The target is an antibiotic biosynthesis monooxygenase from Gammaproteobacteria.

Target sequence: MITRIFEVEINPVLRTEFEHDFSNLALPATQATEGCLTVSIGKPTQWTPNTYLMISQWESVQSLINFAGENWGEAVIPDAMARYAAAYRVSHFENWPSDMAD

Starting minibinder: MSLFEELEEFLRERFDVEVIRFSNGRRILRATERDGRYTYFIPVREVEEERGERRYIIVINRRRNPQ

Here is the predicted structure of the unmutated complex.
């Protein structure tokens, strides 16, 4: 099981529009992907202002390749949302422990 | 015409359909019931098997729209 972490810095002027699309477009589109087990999103804090989180868990690396392509270390951003991001970062982690059931 | 486009055309008969395109070239269908109650997110993935046969995986995910 692989955890994918997407962090995106958003221009504050666009915050309201982004939050709507993040929750109503990006989140459900990611949840709908084959092999995606869980997805959650997070709002900024005073320690990470203007940065949003999407954290997702995937059955396998193959599931990630099917979602993101061979270059799955890159972000997969809906075209309708391309204008919001000032910067983004994607990272992946193997879950601990790797054999956890239910 | 691809299976994706055939499915899009079929769905437009009963739903408000939008194609969601992603930066990596993927696309999925979003179909909203005309009464606005439910939206469906429908990824379509083409899988090419060894002997040139093509298979498709279609997943239908329903989400209740907020009021």

Every structure and binding effect here is a prediction from computer-built interfaces, not a measurement.

## Round 1

With aspartate in place of the binder's Asn24 and phenylalanine in place of Ile28, our calculations indicate that complex formation is strongly disfavored. The starting design remains our template, the best design so far.

The variant finds no dependable placement. Binder Asn24, in a loop, donates hydrogen bonds to the backbone of target Phe67 and Ala68, which aspartate's side chain cannot do. Phenylalanine may also crowd target Ala29.

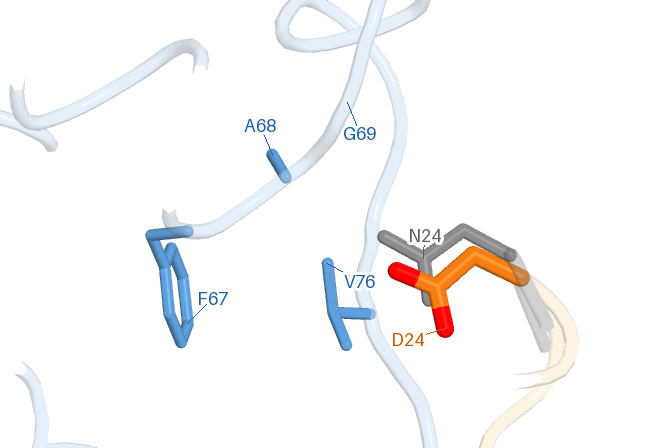
Aspartate (orange) replaces binder Asn24 (gray) near target Phe67, Ala68 and Val76 (blue). Each close-up shows one of several predicted models, with close polar atoms joined by dashes; a bond that most other predictions lack is treated as absent in the text.

## Round 2

With valine in place of Ile20, the binder's predicted affinity barely moves, and the template stays.

Both side chains rest against target Leu25 from the binder's first strand, so isoleucine's extra carbon seems dispensable.

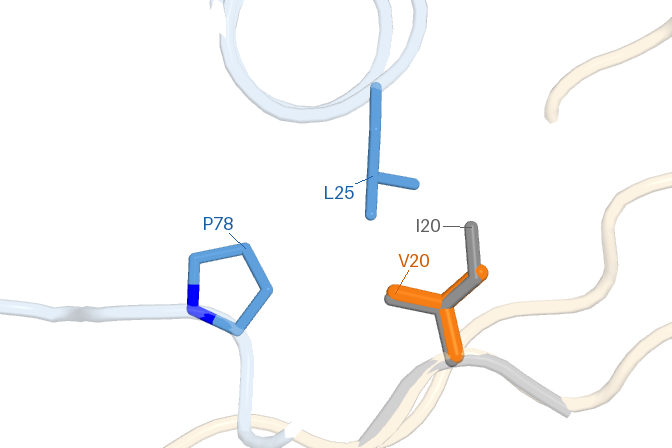
Valine replaces Ile20 near target Leu25 and Pro78.

## Round 3

Carrying glycine in place of Ile57 and lysine in place of Asn61, the modelled complex appears about as stable as the template, which we keep.

On the fourth strand, glycine nearly lets go of target Glu34. Lysine touches target Ala32 but loses asparagine's hydrogen bond to its backbone. Binder Val59 now reaches Ala32, perhaps compensating.

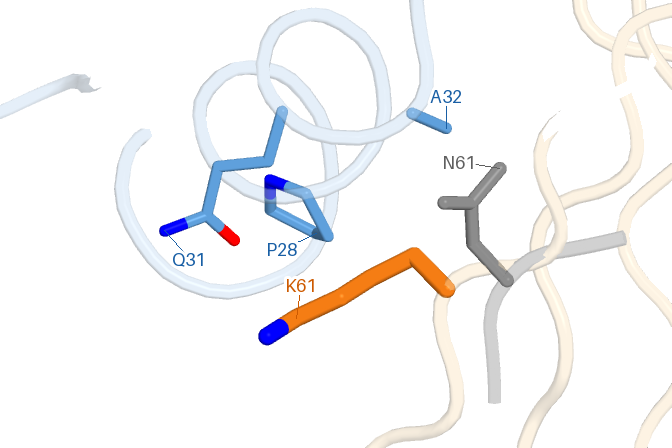
Lysine replaces Asn61 near target Pro28, Gln31 and Ala32.

## Round 4

Now take tyrosine in place of Phe22, alanine in place of Ser23 and asparagine in place of Phe41. Our calculations indicate that these strongly disfavor binding.

No reliable complex emerges, so we reason from the template. Its Phe22 lies against target Ala29, Val76, Ile77 and Pro78, and its Phe41 covers target Pro28 and Ala29. Added polarity may suit neither greasy patch. Alanine also lacks the hydroxyl that bonds to target Ile77's backbone.

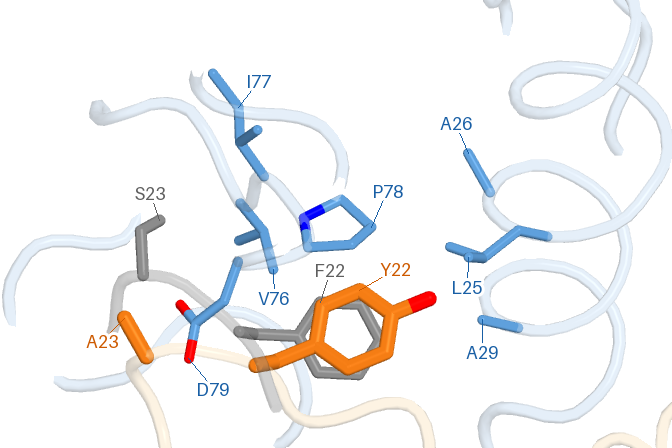
Tyrosine and alanine replace Phe22 and Ser23 near target Val76, Ile77 and Pro78.

## Round 5

With glutamine in place of Arg21 and isoleucine in place of Arg26, predicted affinity falls sharply.

The binding geometry becomes uncertain. In the template, Arg21 touches target Asp79 and pairs with it backbone to backbone, while Arg26 leans on target Phe67. Losing either long, positive side chain could matter on this acidic target.

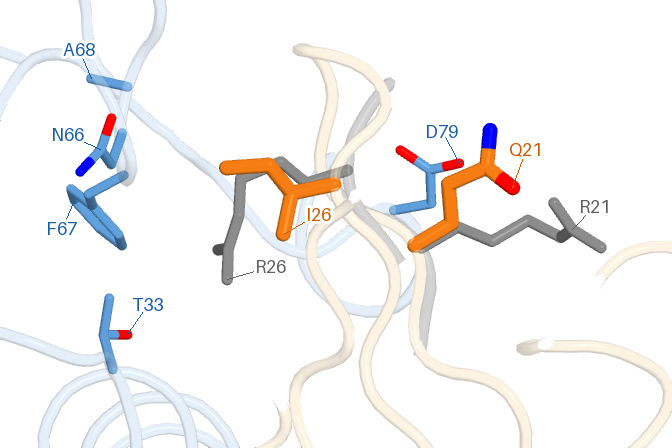
Glutamine and isoleucine replace Arg21 and Arg26, overlaid on the template's pose near target Asp79 and Phe67.

## Round 6

Carrying threonine in place of Ser23, the modelled complex appears about as stable as the template, so serine stays.

Threonine keeps a hydroxyl, and both the side-chain and backbone hydrogen bonds to target Ile77 survive. An added backbone hydrogen bond to target Asp79 brings no evident benefit.

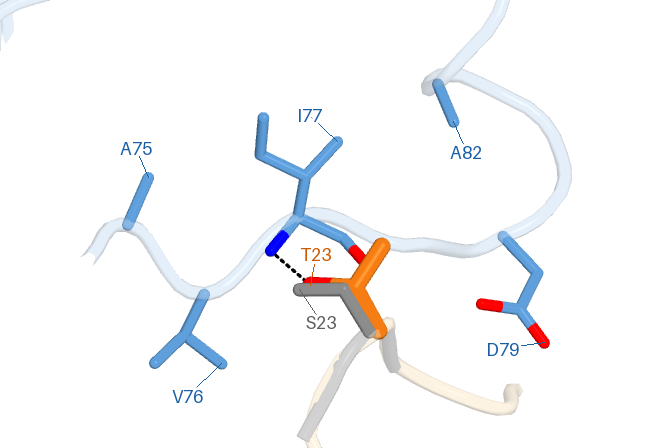
Threonine replaces Ser23 near target Ile77 and Asp79.

## Round 7

For isoleucine in place of Arg45 and threonine in place of Asn61, our calculations indicate that complex formation is disfavored.

The variant has no trustworthy placement. Isoleucine cannot make Arg45's salt bridge from the third strand to target Glu34. That is the likelier culprit, since round 3 tolerated losing Asn61.

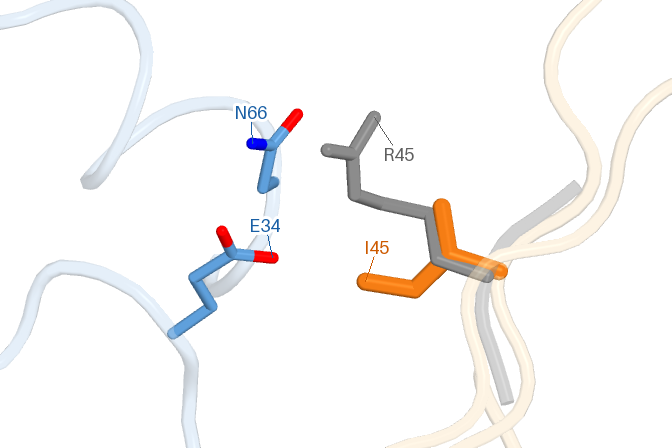
Isoleucine replaces Arg45 near target Glu34 and Asn66.

## Round 8

With alanine in place of Phe22, arginine in place of Ser23 and tyrosine in place of Arg45, predicted affinity drops steeply.

We cannot place this binder with confidence. The changes remove the ring covering target Val76 and Pro78, the hydroxyl bonded to target Ile77 and the charge paired with target Glu34. Any could be responsible.

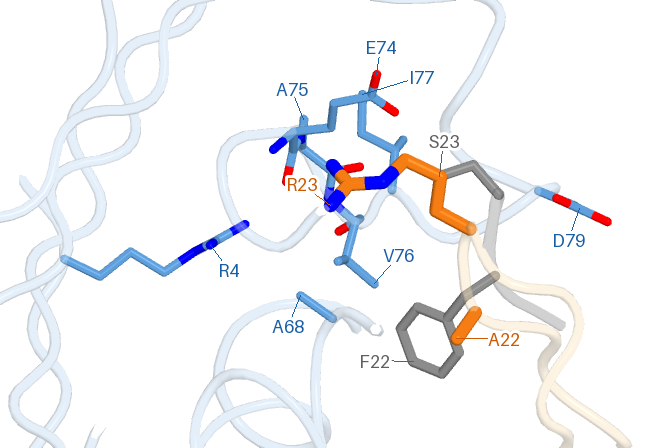
Alanine and arginine replace Phe22 and Ser23, overlaid on the template's pose near target Val76 and Ile77.

## Round 9

Carrying valine in place of Ile20, threonine in place of Ser23 and valine in place of Arg63, the modelled complex appears more stable. It becomes the template.

The first two changes behave as they did alone, when each was neutral. That points to position 63, or to the combination. Valine gives up arginine's hydrogen bonds to target Ser23 and Asn24 and only grazes target Pro28. Meanwhile, binder Phe41 reaches target Leu25, Val59 reaches target Ala32, and Asn61 bonds to the backbone of target Pro28. Perhaps a smaller residue lets the sheet settle against this helix.

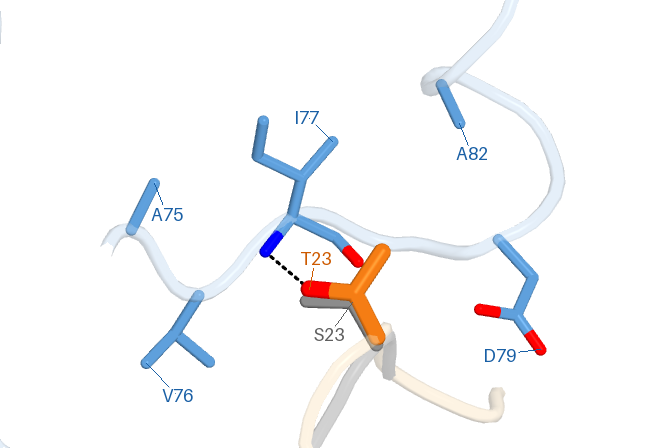
Threonine replaces Ser23 near target Val76, Ile77 and Asp79.

## Round 10

For glycine in place of Pro43, our calculations indicate that complex formation is favored, and we carry the change forward.

Glycine loses most of proline's contact with target Ala32, but binder Val59 gains target Thr33, and Asn61 hydrogen-bonds to target Gln31. Proline is awkward within a strand, so removing it may help the neighboring strand fit.

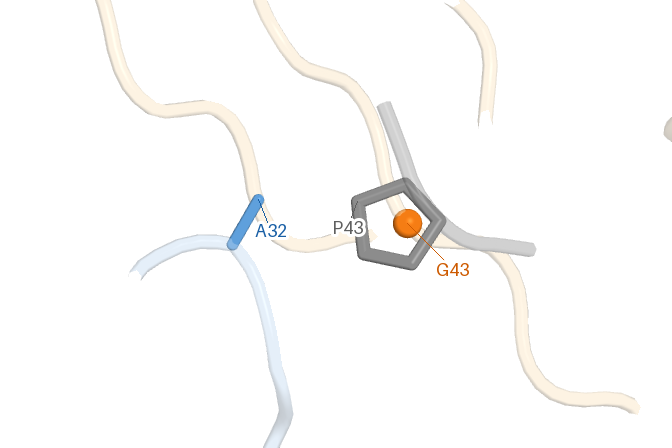
Glycine replaces Pro43 beside target Ala32.

## Round 11

With tryptophan in place of Val20 and valine in place of Arg30, predicted affinity moves far downward.

Tryptophan keeps target Leu25 and adds target Pro78 and Met81, while position 30 loses its faint contact with target Asn24 and Leu25. These contacts do not explain the drop, though the bulky ring may strain the fit.

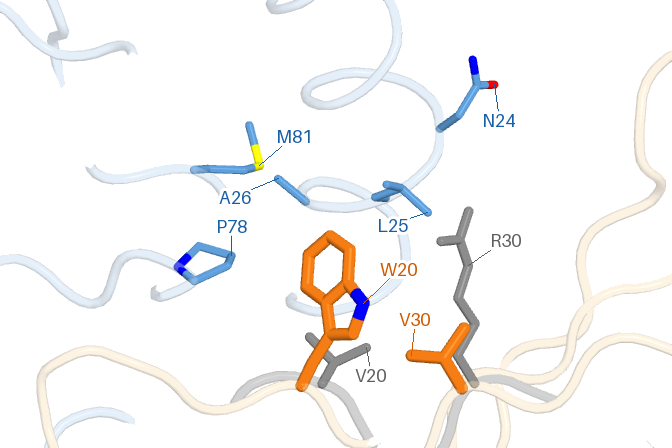
Tryptophan and valine replace Val20 and Arg30 near target Leu25, Pro78 and Met81.

## Round 12

Carrying serine in place of Ile28, arginine in place of Phe41 and isoleucine in place of Val59, the modelled complex appears far less stable than the template.

No convincing arrangement forms. Serine and arginine put polar groups where the template covers target Leu25, Pro28 and Ala29, a plausible cost. Isoleucine also adds bulk where Val59 meets target Ala32, Thr33 and Glu34.

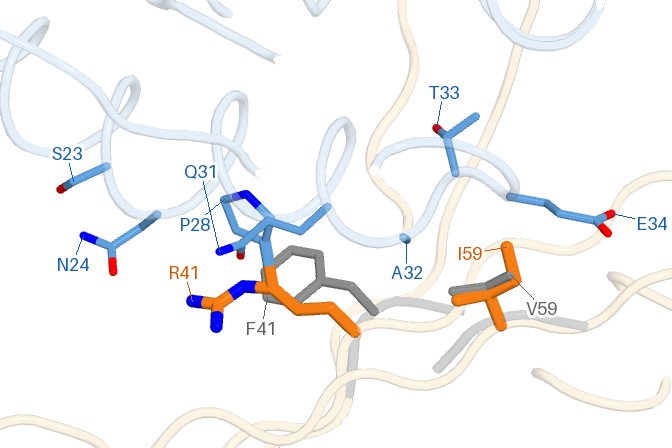
Arginine and isoleucine replace Phe41 and Val59 near target Pro28, Ala32 and Thr33.

## Round 13

For asparagine in place of Arg21, isoleucine in place of Thr23 and alanine in place of Val59, our calculations indicate that binding is disfavored.

The backbone pairing with target Ile77 and Asp79 survives. However, isoleucine has no hydroxyl to offer Ile77, and alanine falls short of target Glu34. Gains elsewhere, including a hydrogen bond from binder Arg26 to target Ala29, apparently do not compensate.

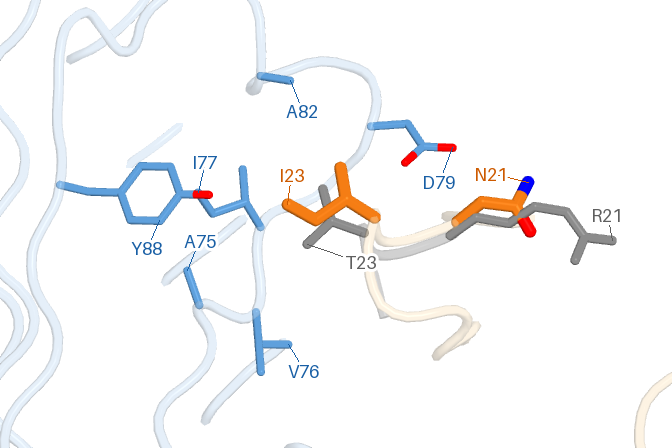
Asparagine and isoleucine replace Arg21 and Thr23 near target Ile77 and Asp79.

## Round 14

With histidine in place of Phe22 and valine in place of Asn61, predicted affinity moves upward. Both changes enter the template.

Histidine's smaller ring keeps target Val76, Ile77 and Pro78 but releases target Ala29, whose backbone now accepts a hydrogen bond from binder Arg26. Valine trades hydrogen bonds to target Pro28 and Gln31 for nonpolar contact with Gln31 and Ala32, and it suits a strand well. We cannot separate their contributions.

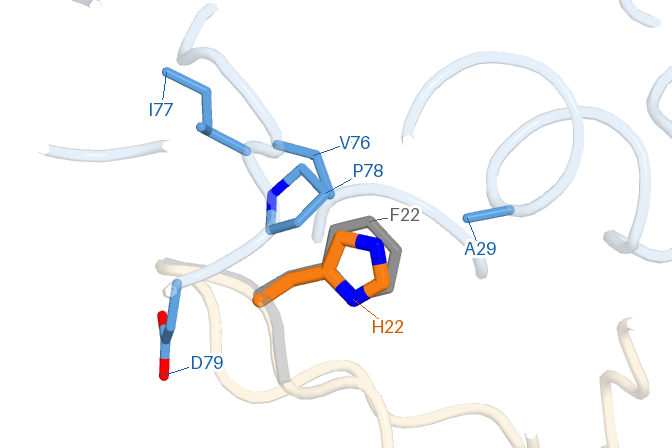
Histidine replaces Phe22 near target Ala29, Val76, Ile77 and Pro78.

## Round 15

Carrying tyrosine in place of Phe41, glutamine in place of Arg45 and valine in place of Pro66, the modelled complex appears much less stable than the template.

None of the new residues holds a lasting target contact. Position 41 leaves target Leu25 and Pro28, the salt bridge to target Glu34 disappears, and binder Arg26 loses its bonds to target Ala29 and Ala32. Binder Pro66 only brushed target His20, so the other changes seem likelier causes.

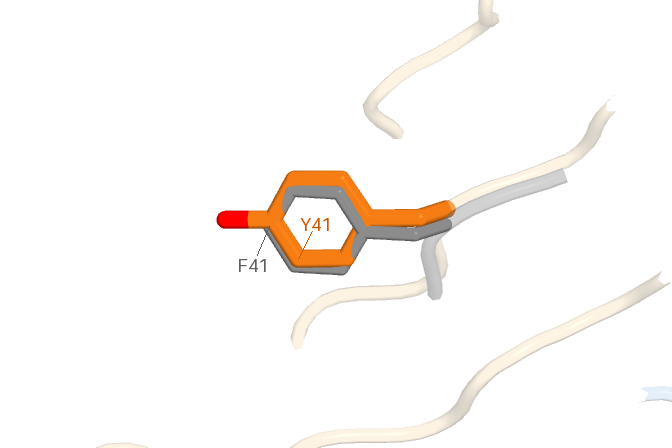
Tyrosine replaces Phe41, with the template overlaid on the new pose and no target residue close enough to draw.

## Round 16

For leucine in place of Arg21, glutamine in place of Arg26 and isoleucine in place of Val59, our calculations indicate that complex formation is heavily disfavored.

The variant's position is unresolved. In the template, Arg26 reaches from the second strand to hydrogen-bond with target Thr33 and the backbone of Ala29 and Ala32. Shorter, neutral glutamine probably cannot reproduce that network, though the other changes may contribute.

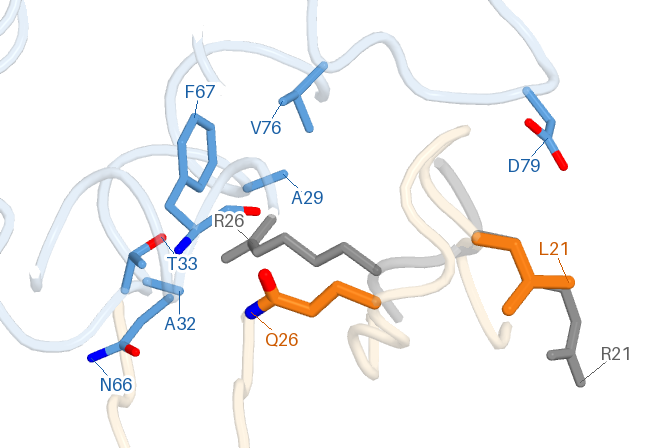
Leucine and glutamine replace Arg21 and Arg26, overlaid on the template's pose near target Asp79, Ala29 and Thr33.

## Round 17

With isoleucine in place of Phe41, predicted affinity falls a long way.

Isoleucine keeps target Pro28 and gains Ala32 but loses Leu25, and binder Arg26 loses its bond to target Ala32. Because this change stands alone, we can infer that greasiness is not enough here. The reach and flat shape of phenylalanine seem to matter.

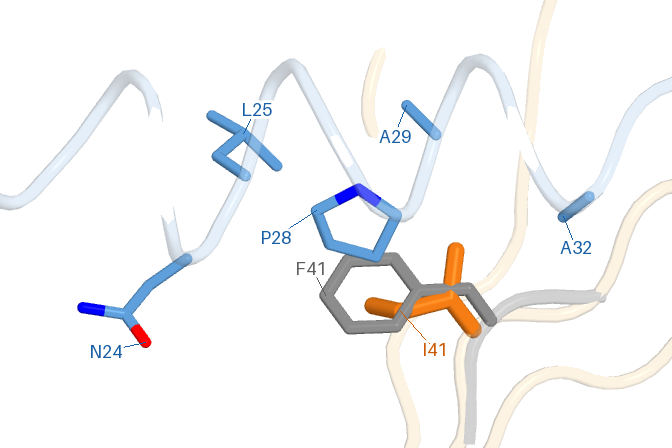
Isoleucine replaces Phe41 near target Leu25, Pro28 and Ala32.

## Round 18

Carrying tyrosine in place of His22, lysine in place of Arg26 and histidine in place of Phe41, the modelled complex appears far less stable than the template.

Tyrosine keeps histidine's contacts. Lysine still touches target Phe67 but loses arginine's hydrogen bonds, suggesting that charge alone is insufficient. His41 bonds to the backbone of target Asn24, as binder Arg30 now does, yet it gives up target Leu25.

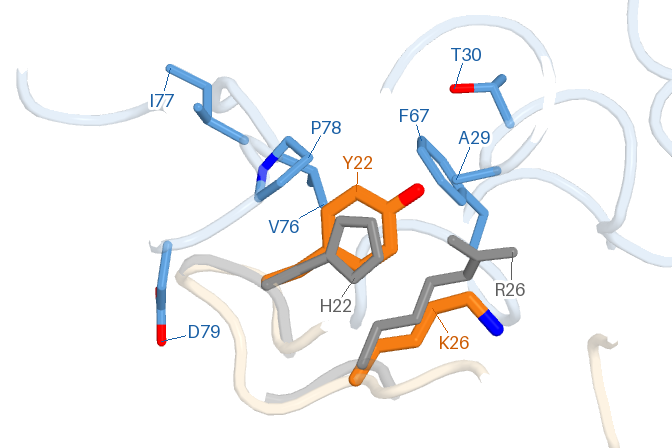
Tyrosine and lysine replace His22 and Arg26 near target Ala29, Phe67 and Val76.

## Round 19

For asparagine in place of Arg21, valine in place of Ile28 and tyrosine in place of Phe41, our calculations indicate that binding is strongly disfavored.

No credible placement results. Valine may fall short of target Ala29, and tyrosine brings a hydroxyl to the nonpolar patch at target Leu25 and Pro28. Neither is tested alone, and losing Arg21 may also count.

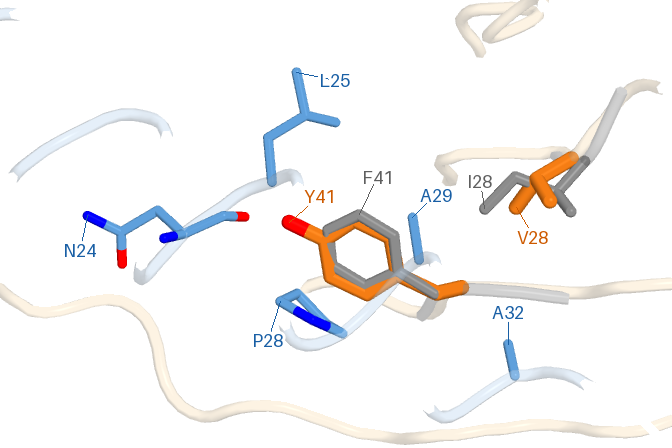
Valine and tyrosine replace Ile28 and Phe41, overlaid on the template's pose near target Leu25, Pro28 and Ala29.

## What this target wants

The best design comes from round 14, with a confidently modelled interface and far better predicted binding than the start. It carries the changes to Val20, His22, Thr23, Gly43, Val61 and Val63.

Final sequence: MSLFEELEEFLRERFDVEVVRHTNGRRILRATERDGRYTYFIGVREVEEERGERRYIIVIVRVRNPQ

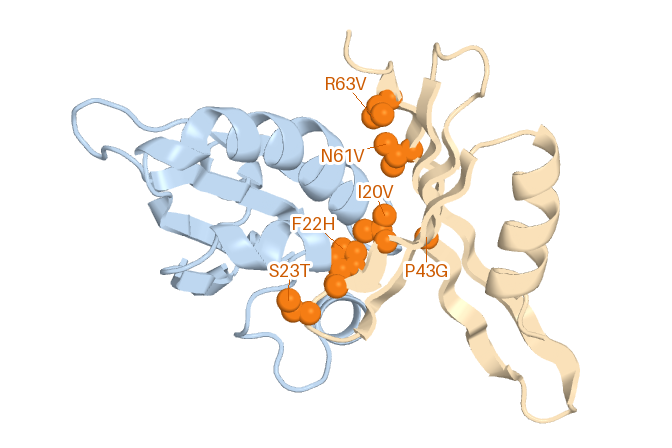
The whole final complex shows the target in pale blue, the binder in pale orange and the changed side chains as orange spheres.

Along target Val76 to Asp79, the predictions favor backbone pairing from binder positions 21 and 23, a compact ring at 22 and a small hydroxyl side chain at 23. Against the target helix bearing Leu25, Pro28 and Ala29, they favor valine or isoleucine at 20, isoleucine at 28 and, most clearly, phenylalanine at 41. Near target Pro28 to Glu34, they favor glycine over proline at 43, and valines at 59, 61 and 63.

They also favor keeping binder Arg21, Asn24 for the backbone of target Phe67 and Ala68, Arg26 for target Ala29, Ala32 and Thr33, and Arg45 for target Glu34, although these are only ever changed alongside other residues. Avoid replacing Phe41, stripping away those polar anchors, or adding bulk merely to collect contacts.